A minibinder against a PF06114 domain protein

The starting design was a 64-residue minibinder that lay with two helices and their adjoining loops against a largely helical site on a PF06114 domain protein from Actinomycetaceae. All structures and binding outcomes described here came from computation, and none was measured at the bench.

Target sequence: MRLVDEAMREGVRVEHARLEGREACWDAASGTVWIDVGLGERAAAAALAHELEHVRRGDTGPQRLGVERLIDEHVARRFIDPGWYARAESLVGPDPDLIADELDLPPWVVEAWQRWVRWGSLTMRPPFRSSVLPSKF

Starting binder: MTREEQEAVADEIREKWKDEPDELTIDVSENSIDVSLPSEIVDLLEEFGIVGDNPELPIRFNKL

Co-folded model of the target and the binder:
């Protein structure tokens, strides 16, 4: 399912503006997800996916850190292919900022994916036991 | 799985949820690890398909 279809299904508007220090936000009062105009295409898509999880949850204000981290990890699973990650790490090393540049994604997506890879090996049956883990883990 | 391996997993779970310390309990038993978390966290884990189905170490997520 594409993000455009998801936004339409939730009945929300997606608007772009200069957000000054934020990538995105969900304004429940106006039914609008705001995305920062300075974001590249993939960064904007990741930010939208994150906010749409808040929309689906019915969130209207700040959420606890655990919720935010789980949402970030869920988004990362959607935007990072393990093969793409392995190639990026082999080229630039395990630094999430360098990997993010290589994958054309925000660093928070890579950081979340690295947390997910570590966490997922505890909770999920194989084949989640990837032979390609960030060497910094 | 050995007791040492179970305790290592429990330590990883504590680290994962360290910012929720007052609302986390972990019970390690012979055959499973029971992790109790705030209900909205458990609901989200279920929604995201995180179900603890590793057959070598069953993890159960319970609502506080």

From the binder's first helix, K16 and W17 rested on the target's W119. From its second, I41, L44, L45 and F48 covered a hydrophobic patch around the target's V67, L70 and I71. Acidic binder residues paired with surrounding target arginines. Each mutant was compared with the working design, the best found up to that point.

The first mutant, E12W/E23W/D53W, was predicted to weaken binding. In the first helix, W12 traded a salt bridge with the target's R118 for packing on R118, W119 and L122. In the loops, W53 lost a hydrogen bond to the backbone of the target's R125 while reaching P126, and W23 made no steady contact. The added aromatic surface may not have repaid the lost polar bonds.

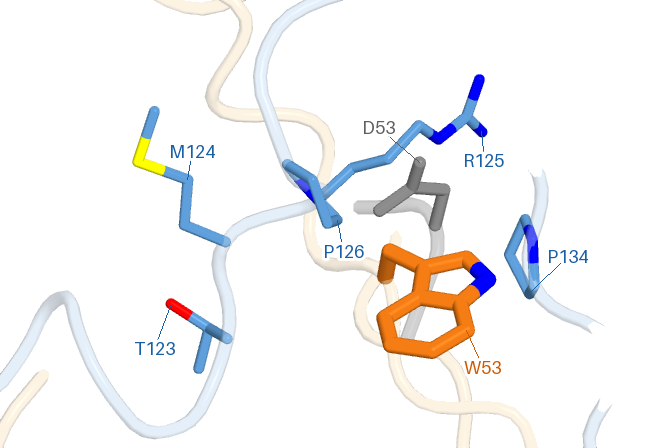
D53W beside the target's T123, R125 and P126, with the old side chain gray, the new one orange and target residues blue. Each close-up shows one of several predicted models, with close polar atoms joined by dashes; some don't hold up in repeat predictions, and the text doesn't count them.

K16F/E23R also weakened predicted binding. F16 still lay on the target's W119 but could not keep the lysine's salt bridge with E73, and R23 brought a positive charge near the target's R64. Either could have been costly.

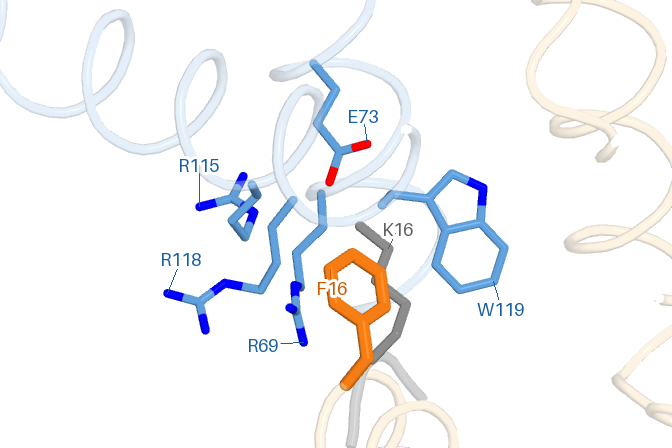
K16F with the target's E73, R115 and W119.

Shortening an acid in the second helix, E40D, was predicted to strengthen binding. The glutamate had formed salt bridges with the target's R57 and R64 and touched V67, whereas the aspartate engaged only R64. These reduced contacts did not explain the gain. D40 entered the working design.

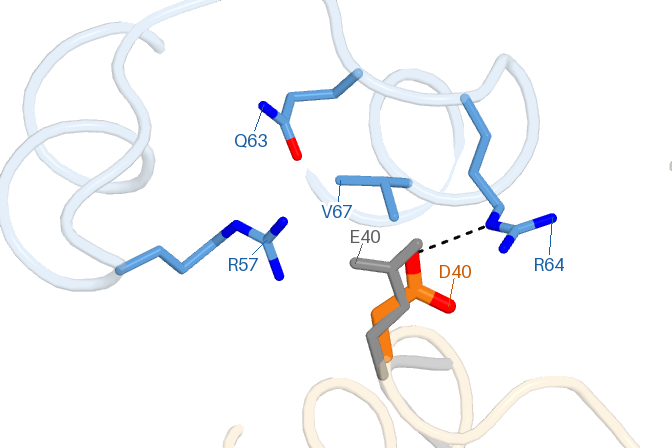
E40D with the target's R57, R64 and V67.

With W17V/E20H/I41Y, predicted binding weakened greatly. The small V17 lost the tryptophan's contacts with the target's G66, L70 and W119. In the following loop, H20 gave up both a salt bridge to the target's R64 and a hydrogen bond to the G66 backbone. Y41 touched the target's G66 and V67 in place of R64 and G66. Losing a large hydrophobic group and a charge pair together was a plausible cause.

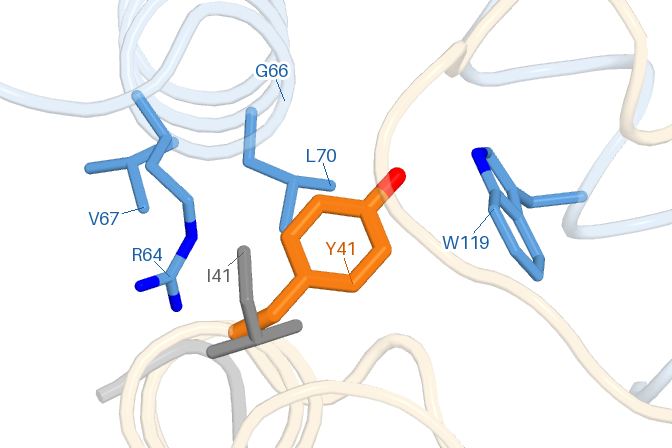
I41Y with the target's R64, G66 and V67.

K16Y/W17F/N54S was predicted to strengthen binding. Y16 replaced the salt bridge to the target's E73 with a hydrogen bond and packed on both E73 and W119, a setting suited to a ring with a polar tip. F17 kept only the W119 contact, while the loop residue S54 left the target's M124 and just grazed T123. No single change could be credited, and all three were carried forward.

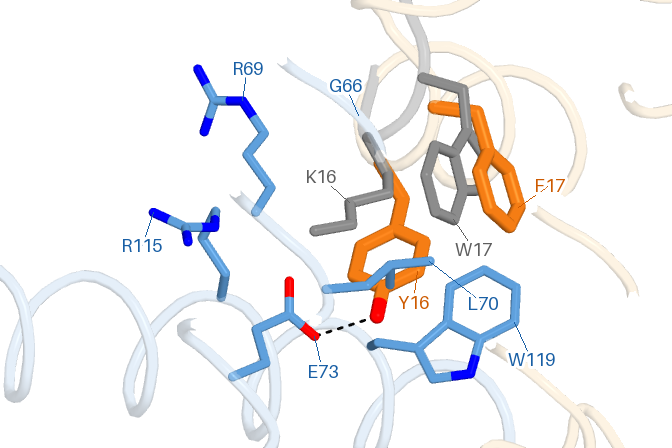
K16Y/W17F with the target's L70, E73 and W119.

Q6M/T25K/D53R weakened binding in the prediction. Position 6 in the first helix and position 25 in the first strand had no steady target contact before or after. D53, which in the working design formed a salt bridge with the target's R125, became an arginine that only brushed T123. That was the clearest local loss, though its share in the outcome was uncertain.

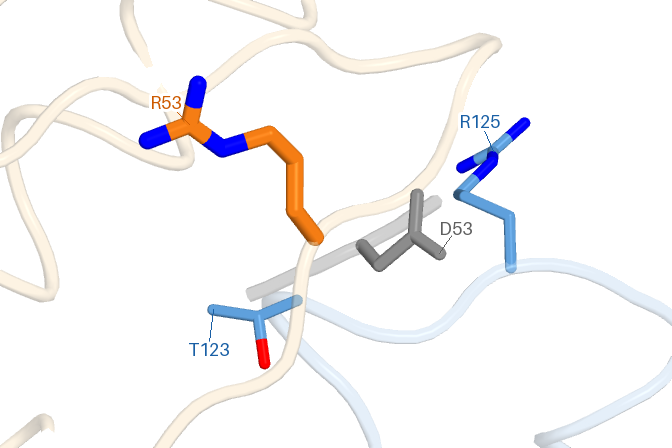
D53R with the target's T123 and R125.

A single change in the third strand, I59Y, was predicted to weaken binding severely. The isoleucine had lightly touched the target's W119 and L122, and the tyrosine packed on W119 and T123. The binder's V51 meanwhile lost its backbone hydrogen bond to W119, so the larger ring may have disturbed the neighboring fit.

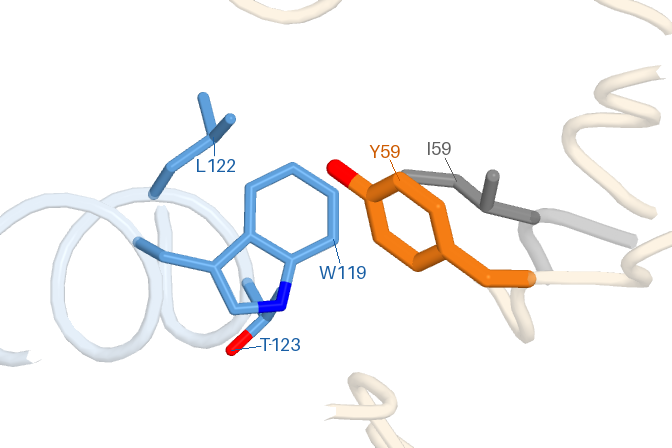
I59Y with the target's W119, L122 and T123.

Y16T likewise caused a steep fall in predicted binding. Threonine still touched the target's W119, and its backbone bonded to R69, but the hydrogen bond and packing with E73 disappeared and the binder shifted. The side chain was probably too short to span E73 and W119.

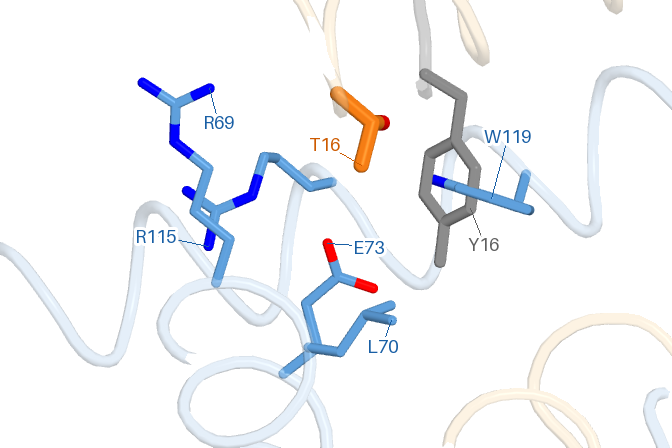
Y16T with the target's R69, E73 and W119.

Arginine at the same position, Y16R, was predicted to weaken binding. It formed a salt bridge with the target's E73 and lay on W119, but lacked the tyrosine's packing against E73. Charge pairing apparently did not substitute for the fit of the phenol ring.

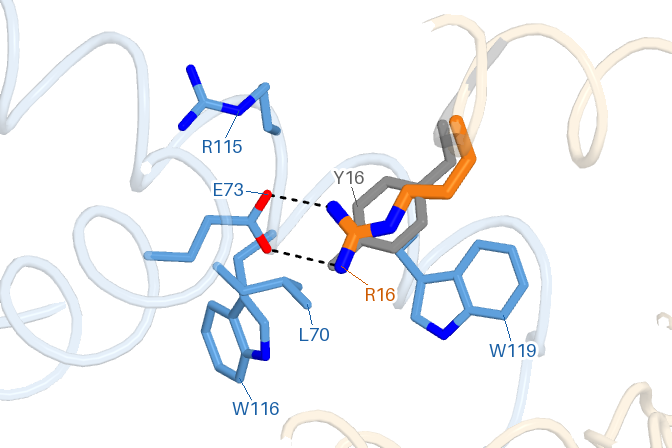
Y16R with the target's E73, R115 and W119.

For E12A/F17Y, the prediction was again weaker binding. A12 kept contact with the target's L122 but could not pair with R118. The binder shifted, Y17 lay on the target's M124 instead of W119, and the binder's F48 lost its backbone hydrogen bond to R77. Either the missing charge or the added hydroxyl might have prompted the move.

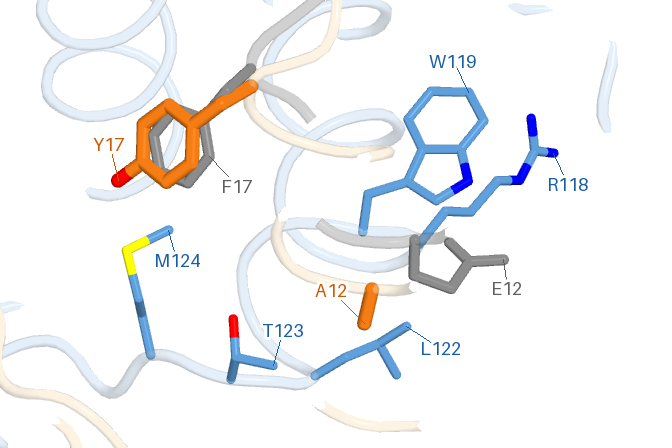
E12A/F17Y with the target's R118, W119, L122 and M124.

I13F/D19Y was predicted to weaken binding sharply. In the first helix, F13 added the target's T123 to the isoleucine's W119 contact, but the binder's V51 and F61 lost their hold on W119, perhaps through crowding. In the loop, Y19 stayed on the target's L65 while giving up the aspartate's salt bridge and packing with R69.

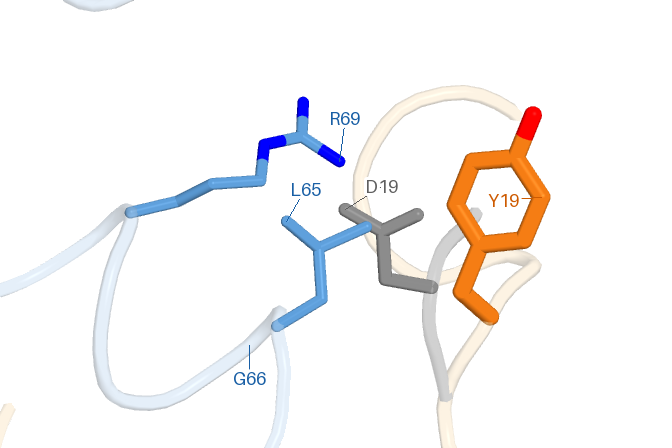
D19Y with the target's L65, G66 and R69.

Predicted binding also weakened with E12Y/D40S/L45F. Y12 packed on the target's R118, W119 and L122, and F45 reached W119 as well as L70. However, the salt bridges from position 12 to the target's R118 and from position 40 to R64 were gone, and the binder's I41 left V67 and L70. Extra ring contacts seemed a poor exchange for these.

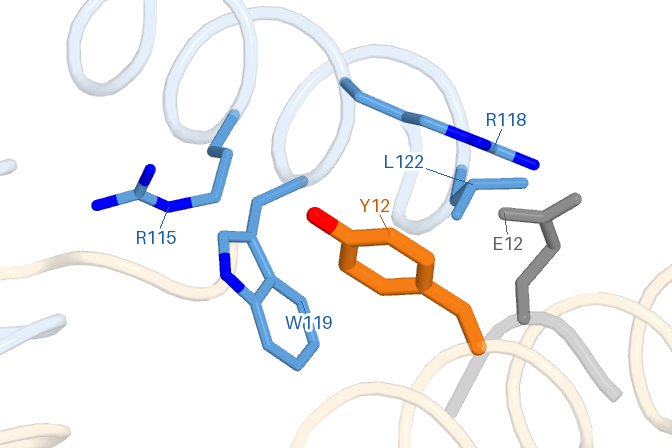
E12Y with the target's R118, W119 and L122.

E15Q/L44N/G49A weakened predicted binding drastically, leaving no reliable placement of the binder. Beforehand, E15 in the first helix had made no steady contact, and the loop residue G49 had only skimmed the target's R77. L44 had packed on the target's R57, V67 and L70, making a polar amide on that hydrophobic patch the likeliest cause, although losing the glycine's flexibility could also have mattered.

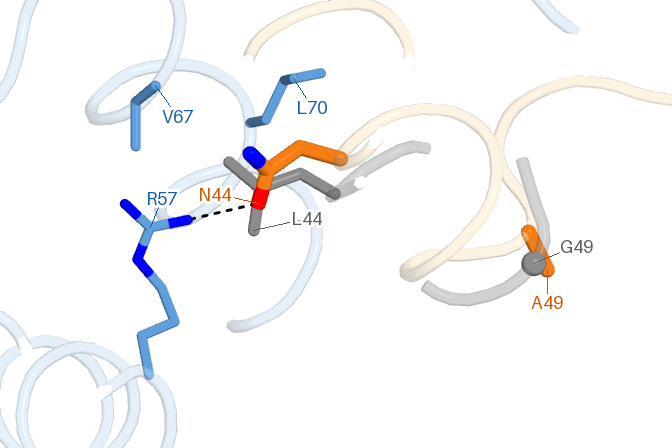
L44N/G49A with the target's R57, V67 and L70.

Y16W/F48Y was predicted to bind much more weakly. W16 packed on the target's E73 and W119 but made no hydrogen bond to E73. At the end of the second helix, Y48 gained one to the target's E53 while losing the phenylalanine's I71 contact and backbone bond to R77. Both larger rings may have fitted less well, but their effects were not separated.

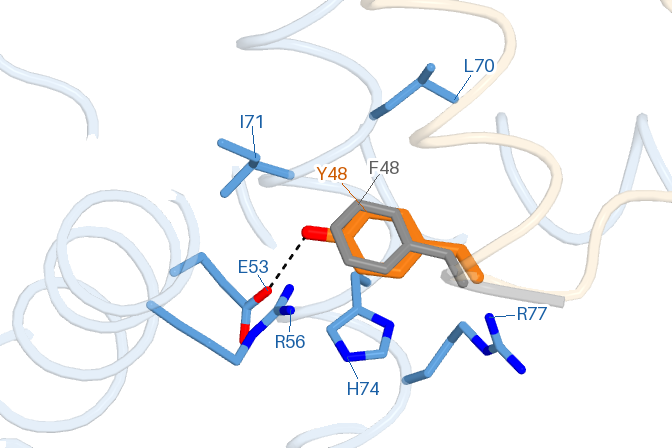
F48Y with the target's E53, L70, I71, H74 and R77.

R3K/D53R was predicted to strengthen binding, and both changes were kept. Position 3 in the first helix remained without steady contact. R53 gave up the salt bridge to the target's R125 but made a backbone-to-backbone hydrogen bond with T123, and the binder's P55 settled on R125. Since D53R had also appeared in a mutant with weaker predicted binding, the gain could not be assigned to arginine itself.

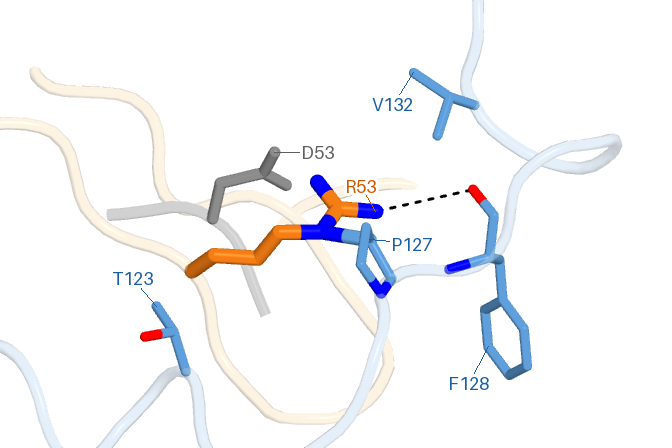
D53R with the target's T123, P127 and F128, the old binder overlaid on the new pose.

D19S weakened predicted binding. Serine kept the contact with the target's L65 but lost the salt bridge and packing with R69, as tyrosine had. With this change made alone, the result supported a role for the negative charge at position 19.

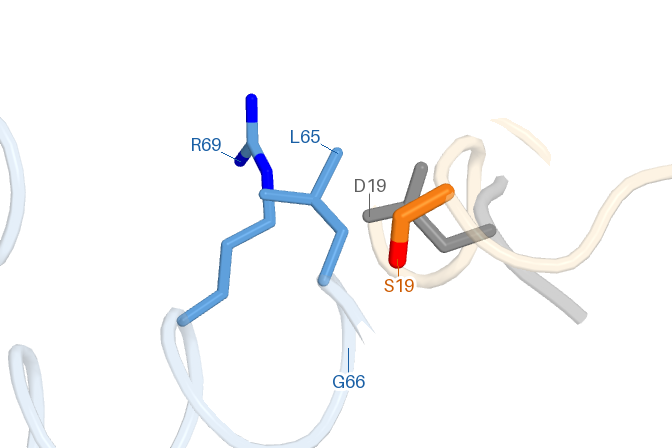
D19S with the target's L65, G66 and R69.

L44W/I59S was predicted to weaken binding greatly, and no dependable pose emerged. L44 had sat on the target's R57, V67 and L70, and I59 on W119. Tryptophan may have been too bulky for the first site, or serine too small and polar for the second.

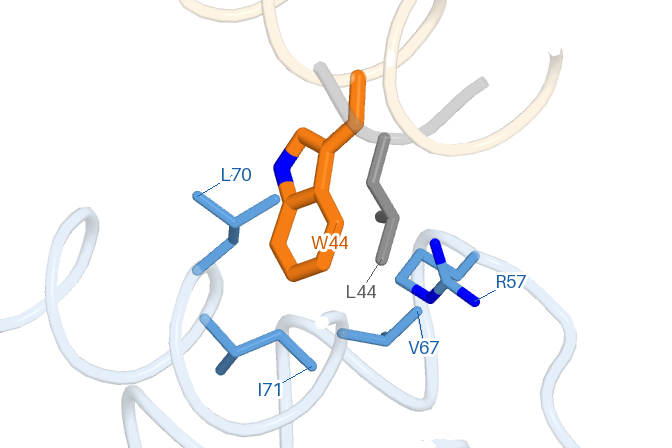
L44W with the target's R57, V67, L70 and I71.

The best design overall carried R3K/K16Y/W17F/E40D/D53R/N54S. It had a confidently modelled interface and was predicted to bind far more strongly than the starting design.

Final binder: MTKEEQEAVADEIREYFKDEPDELTIDVSENSIDVSLPSDIVDLLEEFGIVGRSPELPIRFNKL

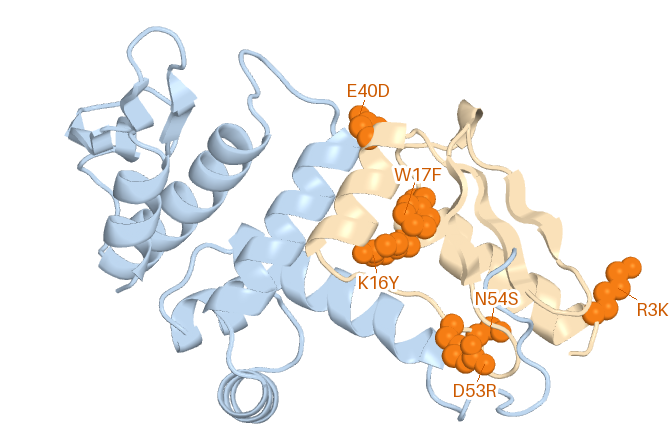
The final complex, with the target pale blue, the binder pale orange and side chains that differ from the start as orange spheres.

The predictions favored a binder that covered two hydrophobic areas of this target. Binder residues I13, Y16, F17, I59 and F61 gathered around the target's W119, while I41, L44, L45 and F48 covered the patch around its L70. The clearest preference was for tyrosine at binder position 16, where it could pack on W119 and hydrogen-bond to E73. Isoleucine was favored over tyrosine at 59. Evidence from combined changes also supported keeping isoleucine at 13, leucine at 44 and phenylalanine at 17 and 48.

Around these areas, the predictions favored acids facing the target's arginines: aspartate at binder position 19 for R69, aspartate over glutamate at 40 for R64 and, less certainly, glutamates at 12 for R118 and 20 for R64. The loop around binder position 53 held on largely through backbone hydrogen bonds, with no clear side-chain preference. The changes to avoid, on these predictions, were removing those acids, putting polar residues on the hydrophobic areas, and replacing aliphatic side chains with bulky rings merely to add contact.